Antibody design against a DUF1059 domain-containing protein

The site on this DUF1059 domain-containing protein posed a mixed chemical problem. Its largely helical surface set methionines and aromatic rings among charged side chains, so an antibody Fv had to cover greasy patches without stranding polar groups. All structures and binding outcomes here were computed, and none was measured.

Target: MKTMTCKQLGGTCDTEFHATSIEEMAELSKKHAMEMIKNGDEPHTKAMREMQELMHFPEGMNAWYENKRKTFDRLPHAEFK

Starting Fv: VH: QVHLVQSGAEVKEPGSSVTVSCKASGGTDDDDIISWVRQAPGQGLEWMGGINVLLKTTTSAQRFQGRVTFTADESTTTVYMDLSSLRSDDTAVYYCARVNQPLFFDPTPKGSFAMTSWGQGTLVTVSS VL: EIVMTQSPATLSLSSGERATLSCRASRSVKKYLAWYQQKPGQAPRLLIYDASKRATGFSARFAGSGSGTEFTLTISSLQSEDSAIYYCQQVTNPRSLTFGQGTKVEIK

Modelled complex:
């Protein structure tokens, strides 16, 4: 299992996600951020609008994803429940 | 697999307005853009604009600015396209389509901003 | 605005022949180019994304190539079900997505 925080994945809080694959990590992070935005959390909404500006062209989107993939790949494996 | 289902055909008078709905089902929530494309009889595809459902941010093609509005209802996973001041050359099939713009980390993007799923289309006829 | 220009307007070929469709962008779109297939009375279907990656459900007979301003869709060994209009689209920016005018492929 590898661990990343909401902040590391573009959000604003210290919530941790534990996953064995990068795909699982992305899904956990997405679900969290979407729930925060739907519940009216202003910091997450602001962060996602800023991300939208980065993501309005493919180069920005792809560079950001590659950076996060590299971060995930370098993380140590840990046993988590 | 996202499925997009649109409202039924409409016949409208010139000068009136039309609302076409597009309901997403079978997929996840709304980190994507729903774009709108129309096709007049015998003509090609024309992009109209779109909405990011989660953030409610919208974009309209220049030629439709002032006449088109996009809205979303998260509770029903439905997007609406409202076109006003209709004229006979607005007669067309109107399609909604999903465009991938993940605002969150996504390790396998499926094409840049390609339109990956399309609704069945809604014929809007403006009488002349 | 990026203008997409397709040629030819109509391509009429016999079953089994190779179809070559061209799409030109008014300025570089790098590899951010999609192709769609539209059959009469149906919505378009995504056929090719990222210039050369085939969408699920399409035969290996369909191949996309090119980058920058010049793109090609090739259909090897045309089948009757390939009769359709094919559109290219630049997909560089979700705030401006423009289509070519289409190429109609017919079987003689």
């Amino acid at each position: 299992m590898k661990t990343m925080t909401c902040k590391q994945l573009g959000g604003t809080c210290d919530t941790e996600f534990h996953a064995t694959s990068i795909e699982e990590m992305a899904e956990l992070s997405k679900k969290h951020a979407m729930e925060m935005i739907k519940n009216g959390d202003e910091p997450h909404t602001k962060a996602m609008r800023e991300m939208q500006e980065l993501m309005h062209f493919p180069e920005g989107m792809n560079a950001w994803y590659e950076n996060k993939r590299k971060t995930f790949d370098r993380l140590p494996h840990a046993e988590f429940k | 697999q996202v499925h997009l289902v649109q409202s039924g055909a409409e016949v409208k008078e010139p000068g009136s307005s039309v609302t076409v709905s597009c309901k997403a089902s079978g997929g996840t929530d709304d980190d994507d853009i729903i774009s709108w494309v129309r096709q007049a009889p015998g003509q090609g595809l024309e992009w109209m604009g779109g909405i990011n459902v989660l953030l409610k941010t919208t974009t309209s093609a220049q030629r439709f600015q002032g006449r088109v509005t996009f809205t979303a209802d998260e509770s029903t996973t439905t997007v609406y396209m409202d076109l006003s001041s209709l004229r006979s050359d607005d007669t067309a099939v109107y399609y909604c389509a999903r465009v991938n713009q993940p605002l969150f980390f996504d390790p396998t993007p499926k094409g840049s901003f390609a339109m990956t799923s399309w609704g069945q289309g809604t014929l809007v006829t403006v009488s002349s | 605005e990026i203008v997409m220009t397709q040629s030819p307007a109509t391509l009429s070929l016999s079953s089994g022949e190779r179809a070559t469709l061209s799409c030109r962008a008014s300025r570089s779109v790098k590899k951010y180019l999609a192709w769609y297939q539209q059959k009469p009375g149906q919505a378009p279907r995504l056929l090719i994304y990222d210039a050369s990656k085939r969408a699920t459900g399409f035969s290996a007979r369909f191949a996309g190539s090119g980058s920058g301003t010049e793109f090609t869709l090739t259909i090897s060994s045309l089948q009757s079900e390939d009769s359709a209009i094919y559109y290219c689209q630049q997909v560089t920016n979700p705030r401006s997505l423009t289509f070519g005018q289409g190429t109609k492929v017919e079987i003689k």

Numbering is sequential along each chain. Binder residues carry VH or VL, and unprefixed residues are the target's. Each design was built on, and compared with, the incumbent, the best design up to then.

1. For VH D106→F + VL Y32→H, the model indicated impaired binding, and the starting Fv stayed. VH D106 in CDR-H3 had rested against Y65, and VL Y32 in CDR-L1 against P58 and E59. The mutant could not be placed reliably, so no new contacts were available to explain the loss.

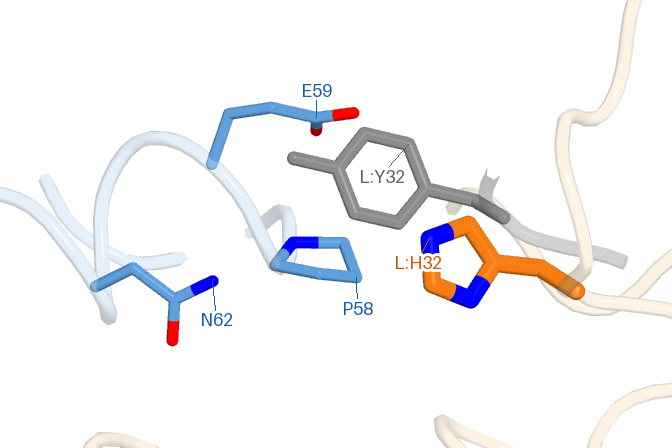
VL Y32→H is shown near P58, E59 and N62, with the old side chain gray, the new one orange and target residues blue. Only one of the repeated predictions is pictured each time, with dashes for its possible hydrogen bonds; the text counts only contacts that most of the models share.

2. Grafting VL P94→L + VL R95→K onto CDR-L3 improved the predicted grip, giving a new incumbent. VL L94 still lay against H56 and added a backbone-to-backbone hydrogen bond with it, plausibly because leucine has the amide hydrogen that proline lacks. VL K95 preserved the positive charge, the salt bridge to E53 and the contact with H56.

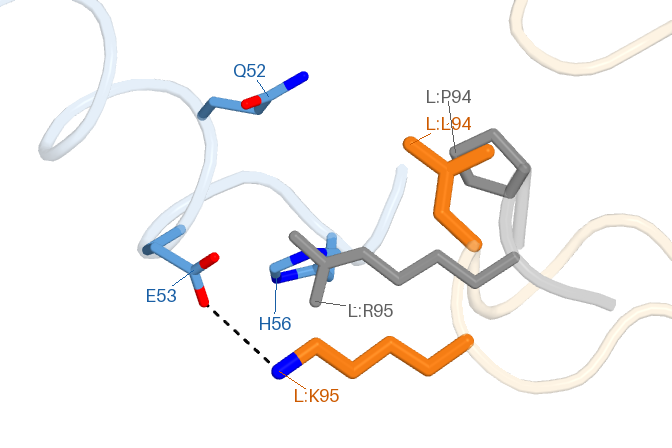
VL R95→K and VL P94→L are shown with Q52, E53 and H56.

3. With VH D30→E + VH L103→I, engagement was predicted to stay about the same, and the incumbent remained. The longer acid in CDR-H1 kept the salt bridge to K38 and the packing on M34, though it no longer packed on K38. In CDR-H3, isoleucine met Q52 as leucine had. Both mutations conserved the side chain's chemistry.

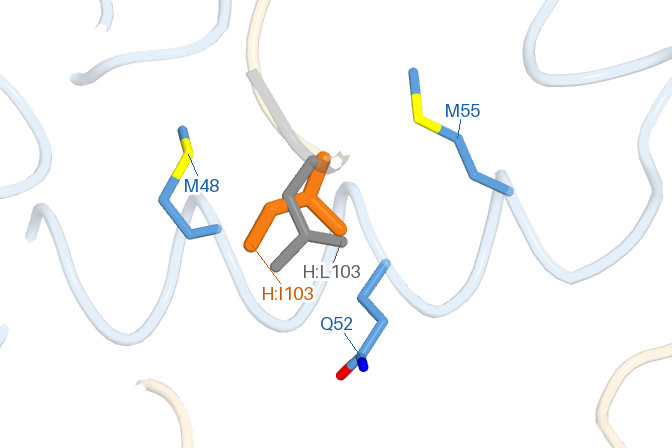
VH L103→I is shown with M48, Q52 and M55.

4. The VH I33→M + VH P107→Y + VL N93→K variant was expected to bind less tightly and was dropped. VH Y107 in CDR-H3 gave up proline's contact with A26 but hydrogen-bonded to Y65 and R69, while VH P102 and VH D106 lost their hold on Y65. VH 33 made no lasting contact either way, and VL 93 stayed on F57. The tyrosine may merely have displaced existing interactions.

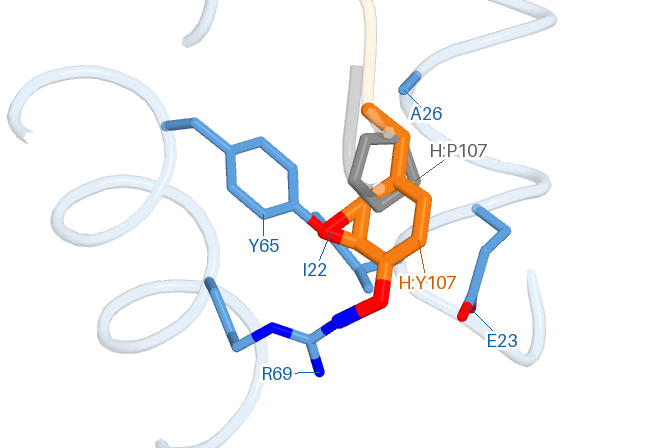
VH P107→Y is shown with I22, E23, A26, Y65 and R69.

5. Together, VH L103→I + VH F104→M + VH F105→P left predicted binding about level and were not kept. This stretch of CDR-H3 changed partners extensively. VH 103 moved from Q52 to M34 and M48, and VH M104 kept M48 while trading K30, A33 and M34 for L9 and S29. VH P105 retained W64 but left phenylalanine's other partners for M51 and M55. Gains and losses apparently balanced.

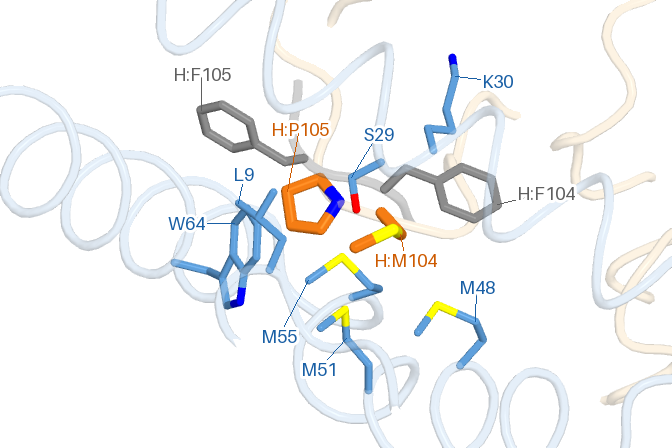
VH F104→M and VH F105→P are shown with L9, S29, K30, M48, M51, M55 and W64.

6. Modelling of VH N52→D + VH S112→L + VH F113→G gave improved binding, and all three were carried forward. VH D52 in CDR-H2 hydrogen-bonded to Q52, which asparagine had only grazed. In CDR-H3, VH L112 covered P58 and M61 where serine had made no lasting contact, while glycine surrendered the ring's packing on H56, F57, P58 and M61. Leucine seemed to take over part of that nonpolar job, though no mutation was tested alone.

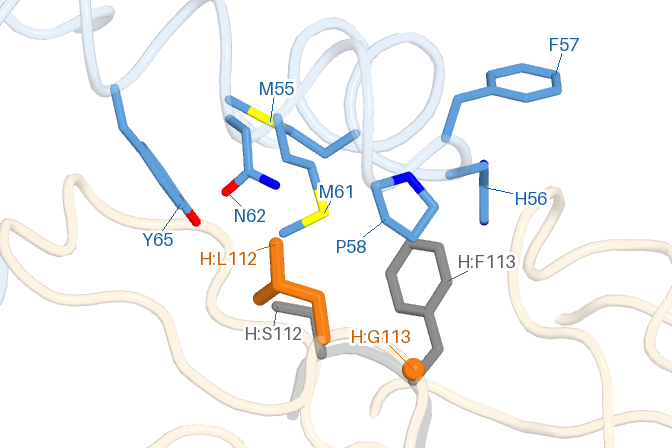
VH F113→G and VH S112→L are shown with M55, H56, F57, P58, M61, N62 and Y65.

7. Adding VH N100→Y + VH F105→P left the computed grip essentially unchanged, so the incumbent stood. Neither residue at VH 100 engaged the target steadily. VH P105 lay on M51, M55, M61 and W64, giving up L9, I22, A26, Y65 and K68. The small ring appeared to exchange one largely nonpolar patch for another.

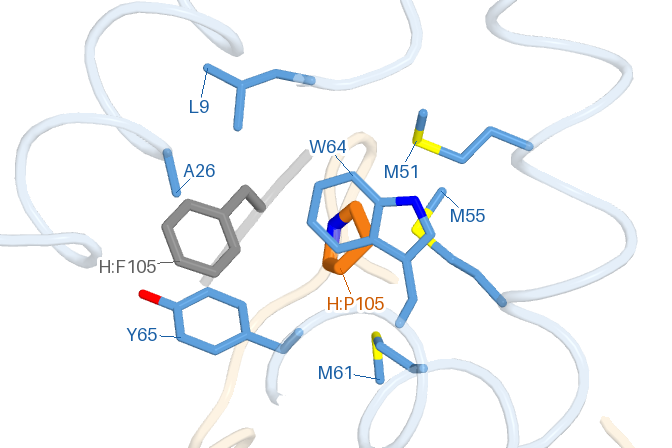
VH F105→P is shown with L9, A26, M51, M55, M61, W64 and Y65.

8. When the binder took on VH D30→F + VH D106→Y + VL L94→D, predicted engagement was impaired, and the design was set aside. VH F30 lost the acid's salt bridge to K30, and VL D94 lost the backbone bond to H56 and the packing on H56 and P58. New hydrogen bonds from VH Y106 to E66 and R69 apparently did not compensate.

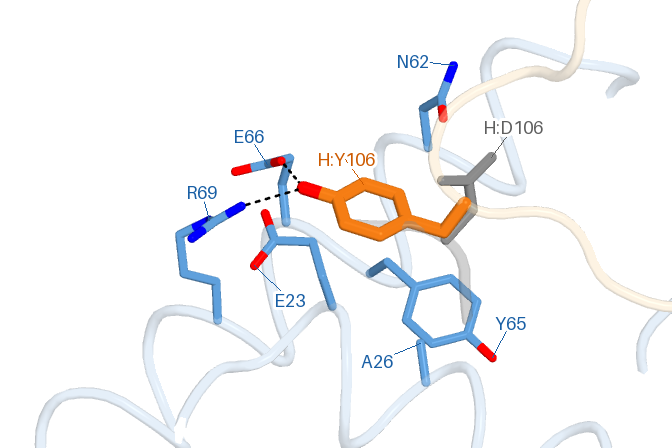
VH D106→Y is shown with E23, A26, N62, Y65, E66 and R69.

9. Weaker binding was expected of the VH F105→Y + VH P109→V + VL Y32→L variant, which was not retained. VH Y105 kept phenylalanine's partners except L9, and VH V109 only brushed Y65, where proline had packed. VL L32 held P58 but lost E59 and tyrosine's hydrogen bond to N62, which leucine's side chain cannot make. These losses may have added up.

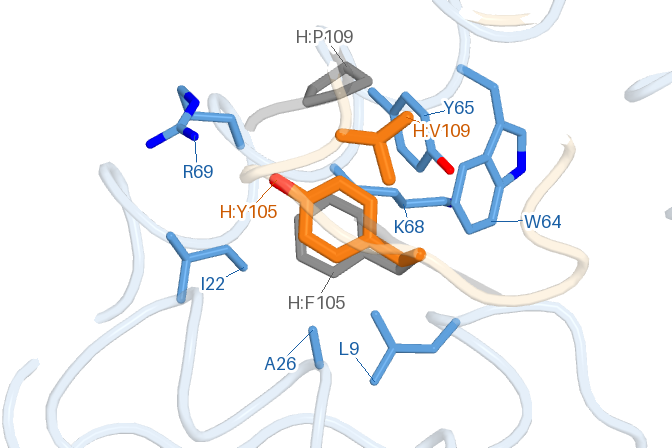
VH F105→Y and VH P109→V are shown with L9, I22, A26, W64, Y65, K68 and R69.

10. Combining VH D31→V + VH F105→Q + VH T108→H worsened predicted binding, leaving the incumbent in place. VH V31 in CDR-H1 settled against M34, and VH 108 remained marginal near R69. VH Q105 kept only A26 and W64 of the ring's partners. A polar amide was probably ill suited to those nonpolar surroundings.

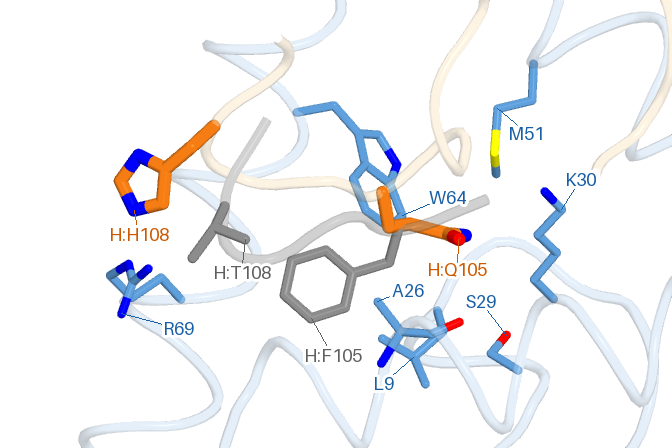
VH F105→Q and VH T108→H are shown with L9, A26, S29, K30, M51, W64 and R69.

11. The model returned improved binding for VH T58→A + VH F105→P + VL V91→G, which became the incumbent. The pose shifted. VH P105 nestled among M51, L54, M55, M61, W64 and Y65, VH F104 gained A26 and S29, and the VH D30 salt bridge moved from K30 to K38. Neither VH A58 nor VL G91 made steady contact, and the old residues had made little or none. Since the proline had appeared in two neutral designs, these smaller side chains may have helped indirectly, by letting the Fv reseat.

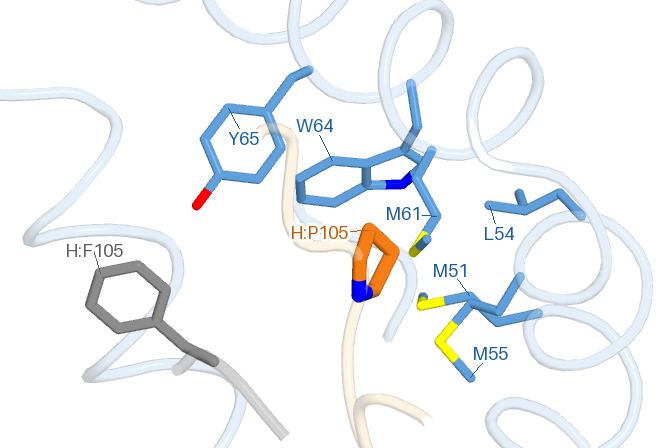
VH F105→P is shown with M51, L54, M55, M61, W64 and Y65, with the old binder laid onto the new pose.

12. Grafting on VH T57→Y + VL Y32→R loosened the modelled grip, and neither was kept. VH Y57 in CDR-H2 stayed on R49, reached H56 and hydrogen-bonded to E53, while VL R32 still met P58. However, the hydrogen bonds to Q52 from both VH 57 and VH D52 disappeared. The bulky ring, now against Q52, may have disrupted that polar arrangement.

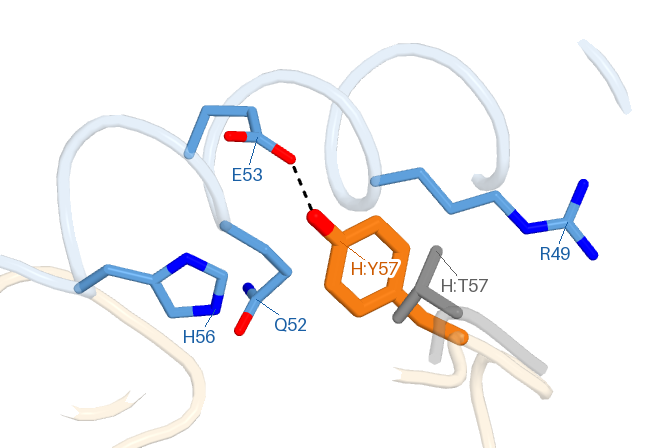
VH T57→Y is shown with R49, Q52, E53 and H56.

13. With VH L54→V + VH F104→L + VL Y32→M, predicted engagement was severely impaired, and the incumbent held. VH L104 kept A26, K30 and M51 but lost S29, M48 and W64, suggesting that leucine could not span the pocket as the ring had. The shorter VH V54 in CDR-H2 kept M34 but lost I37, and VL M32 remained on P58.

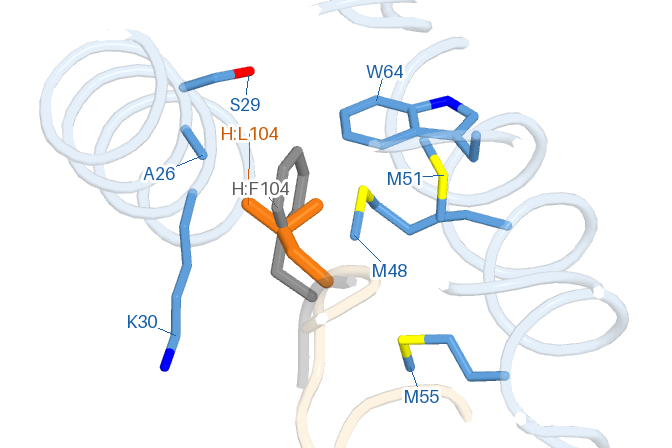
VH F104→L is shown with A26, S29, K30, M48, M51, M55 and W64.

14. The VH D30→Y + VH F104→L + VH P107→K variant was expected to bind far less tightly and was discarded. VH L104 held S29, K30 and M48 but missed A26, M51 and W64, again covering only part of the pocket. Uncharged VH Y30 forfeited the salt bridge to K38, while VH K107 met Y65 as proline had.

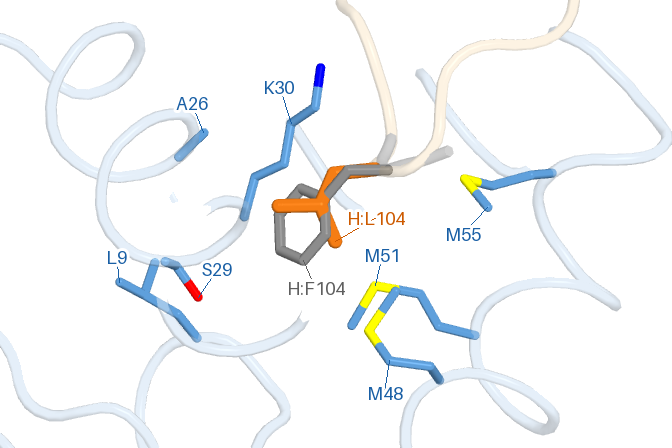
VH F104→L is shown with L9, A26, S29, K30, M48, M51 and M55.

15. The pair VH L112→F + VL L94→S worsened predicted binding and was not adopted. VH F112 added H56 and F57 to leucine's contacts with P58 and M61. VL S94 kept the backbone bond to H56 but replaced packing with another hydrogen bond, and VL K95 lost F57. The contacts gave no clear explanation, though the ring may have crowded CDR-L3.

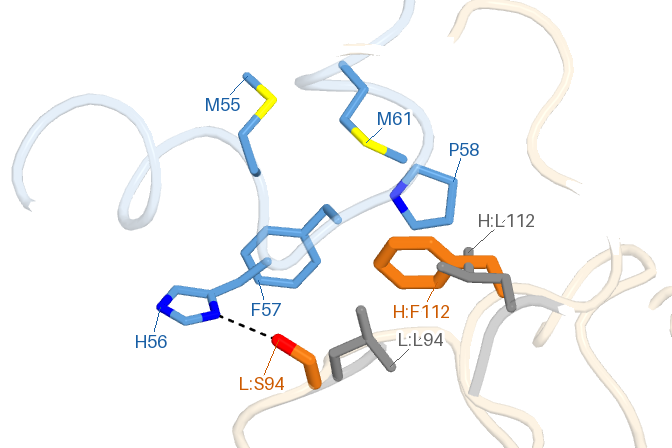
VH L112→F and VL L94→S are shown with M55, H56, F57, P58 and M61.

16. For VH V99→T + VH Q101→L + VH F104→I, all in CDR-H3, computed binding was impaired, so the incumbent stayed. VH 99 made no steady contact and VH 101 only glancing ones, before and after. VH I104 retained A26, K30 and M51 but lost S29, M48 and W64, making an underfilled pocket the likeliest cause.

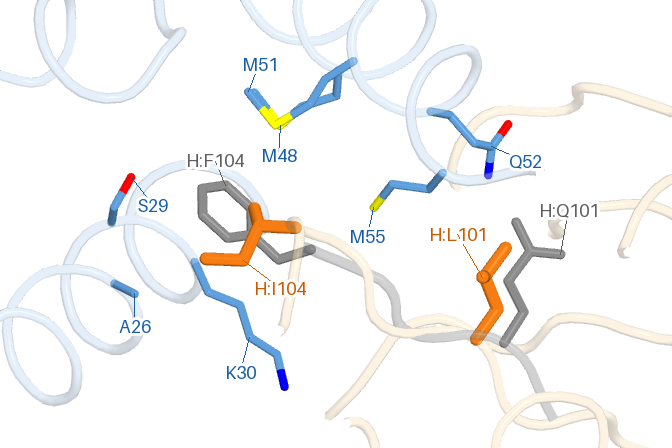
VH F104→I and VH Q101→L are shown with A26, S29, K30, M48, M51, Q52 and M55.

17. Introducing VH F104→L + VH L112→N greatly loosened the predicted grip, and both were dropped. VH L104 kept only K30 and M48, and polar VH N112 held P58 but lost M61. Leucine at VH 104 had now accompanied large losses alongside different mutations, which pointed to it as the common cause without isolating it.

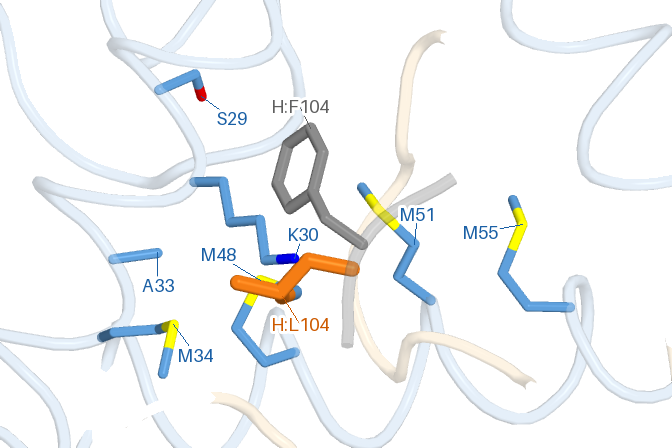
VH F104→L is shown with S29, K30, A33, M34, M48, M51 and M55.

18. With VH D52→N + VH F104→M + VH D106→S, engagement was expected to weaken, and the incumbent was retained. VH N52 lost the hydrogen bond to Q52, and VH 106 stayed peripheral. VH M104 met K30, M48 and M51 but not A26, S29 or W64. Methionine had been tolerated in design 5, so its cost may have depended on the pose or the accompanying mutations.

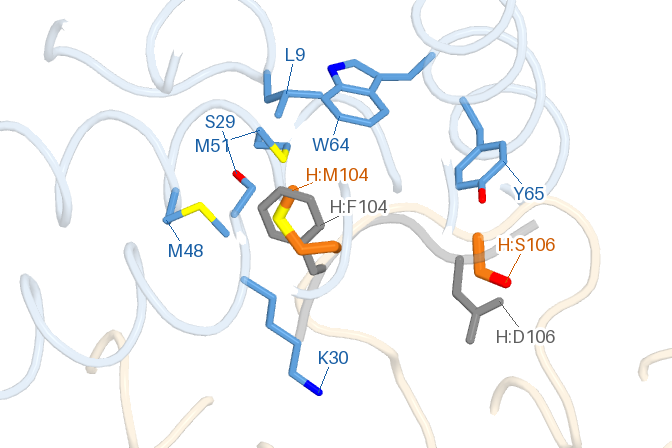
VH F104→M and VH D106→S are shown with L9, S29, K30, M48, M51, W64 and Y65.

Design 11 was the best overall, combining VH N52→D + VH T58→A + VH F105→P + VH S112→L + VH F113→G + VL V91→G + VL P94→L + VL R95→K. It was predicted to bind far better than the starting Fv, with moderate confidence in its interface.

Final Fv: VH: QVHLVQSGAEVKEPGSSVTVSCKASGGTDDDDIISWVRQAPGQGLEWMGGIDVLLKTATSAQRFQGRVTFTADESTTTVYMDLSSLRSDDTAVYYCARVNQPLFPDPTPKGLGAMTSWGQGTLVTVSS VL: EIVMTQSPATLSLSSGERATLSCRASRSVKKYLAWYQQKPGQAPRLLIYDASKRATGFSARFAGSGSGTEFTLTISSLQSEDSAIYYCQQGTNLKSLTFGQGTKVEIK

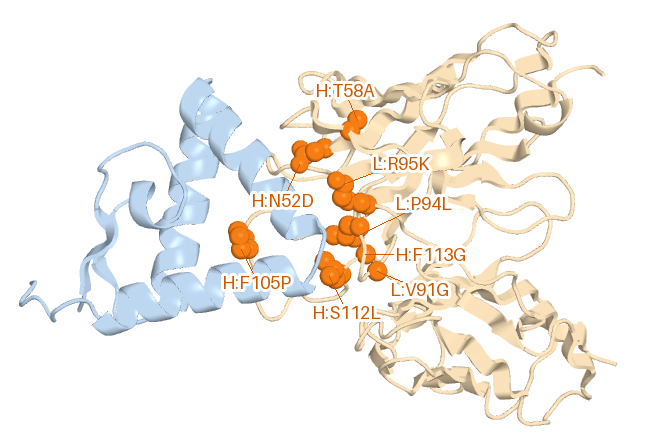
The whole final complex is shown with the target pale blue, the binder pale orange and side chains that differ from the start as orange spheres.

The predictions favored a nonpolar CDR-H3 core. This had phenylalanine at VH 104 spanning the pocket from A26 to M48 and W64, proline at VH 105 against M51, M55 and W64 in the shifted pose, and leucine at VH 112 over P58 and M61, with glycine beside it. Around the core, they favored leucine at VH 54 on M34 and I37, aspartate at VH 52 and threonine at VH 57 bonding to Q52, and leucine at VL 94 offering both a backbone bond and packing to H56. Complementary charges lined the rim, with an acid at VH 30 facing K38 and lysines at VL 30 and VL 95 facing E59 and E53.

The models disfavored designs with aliphatic replacements for VH F104 in the final pose, especially leucine, as well as those with aromatics at VH 30, polar residues at VL 94 or any tested substitute for VL Y32. New tyrosines at VH 57, VH 106 and VH 107 made hydrogen bonds, yet each belonged to a design predicted to bind more weakly. Because mutations always came in groups, these preferences remained inferences.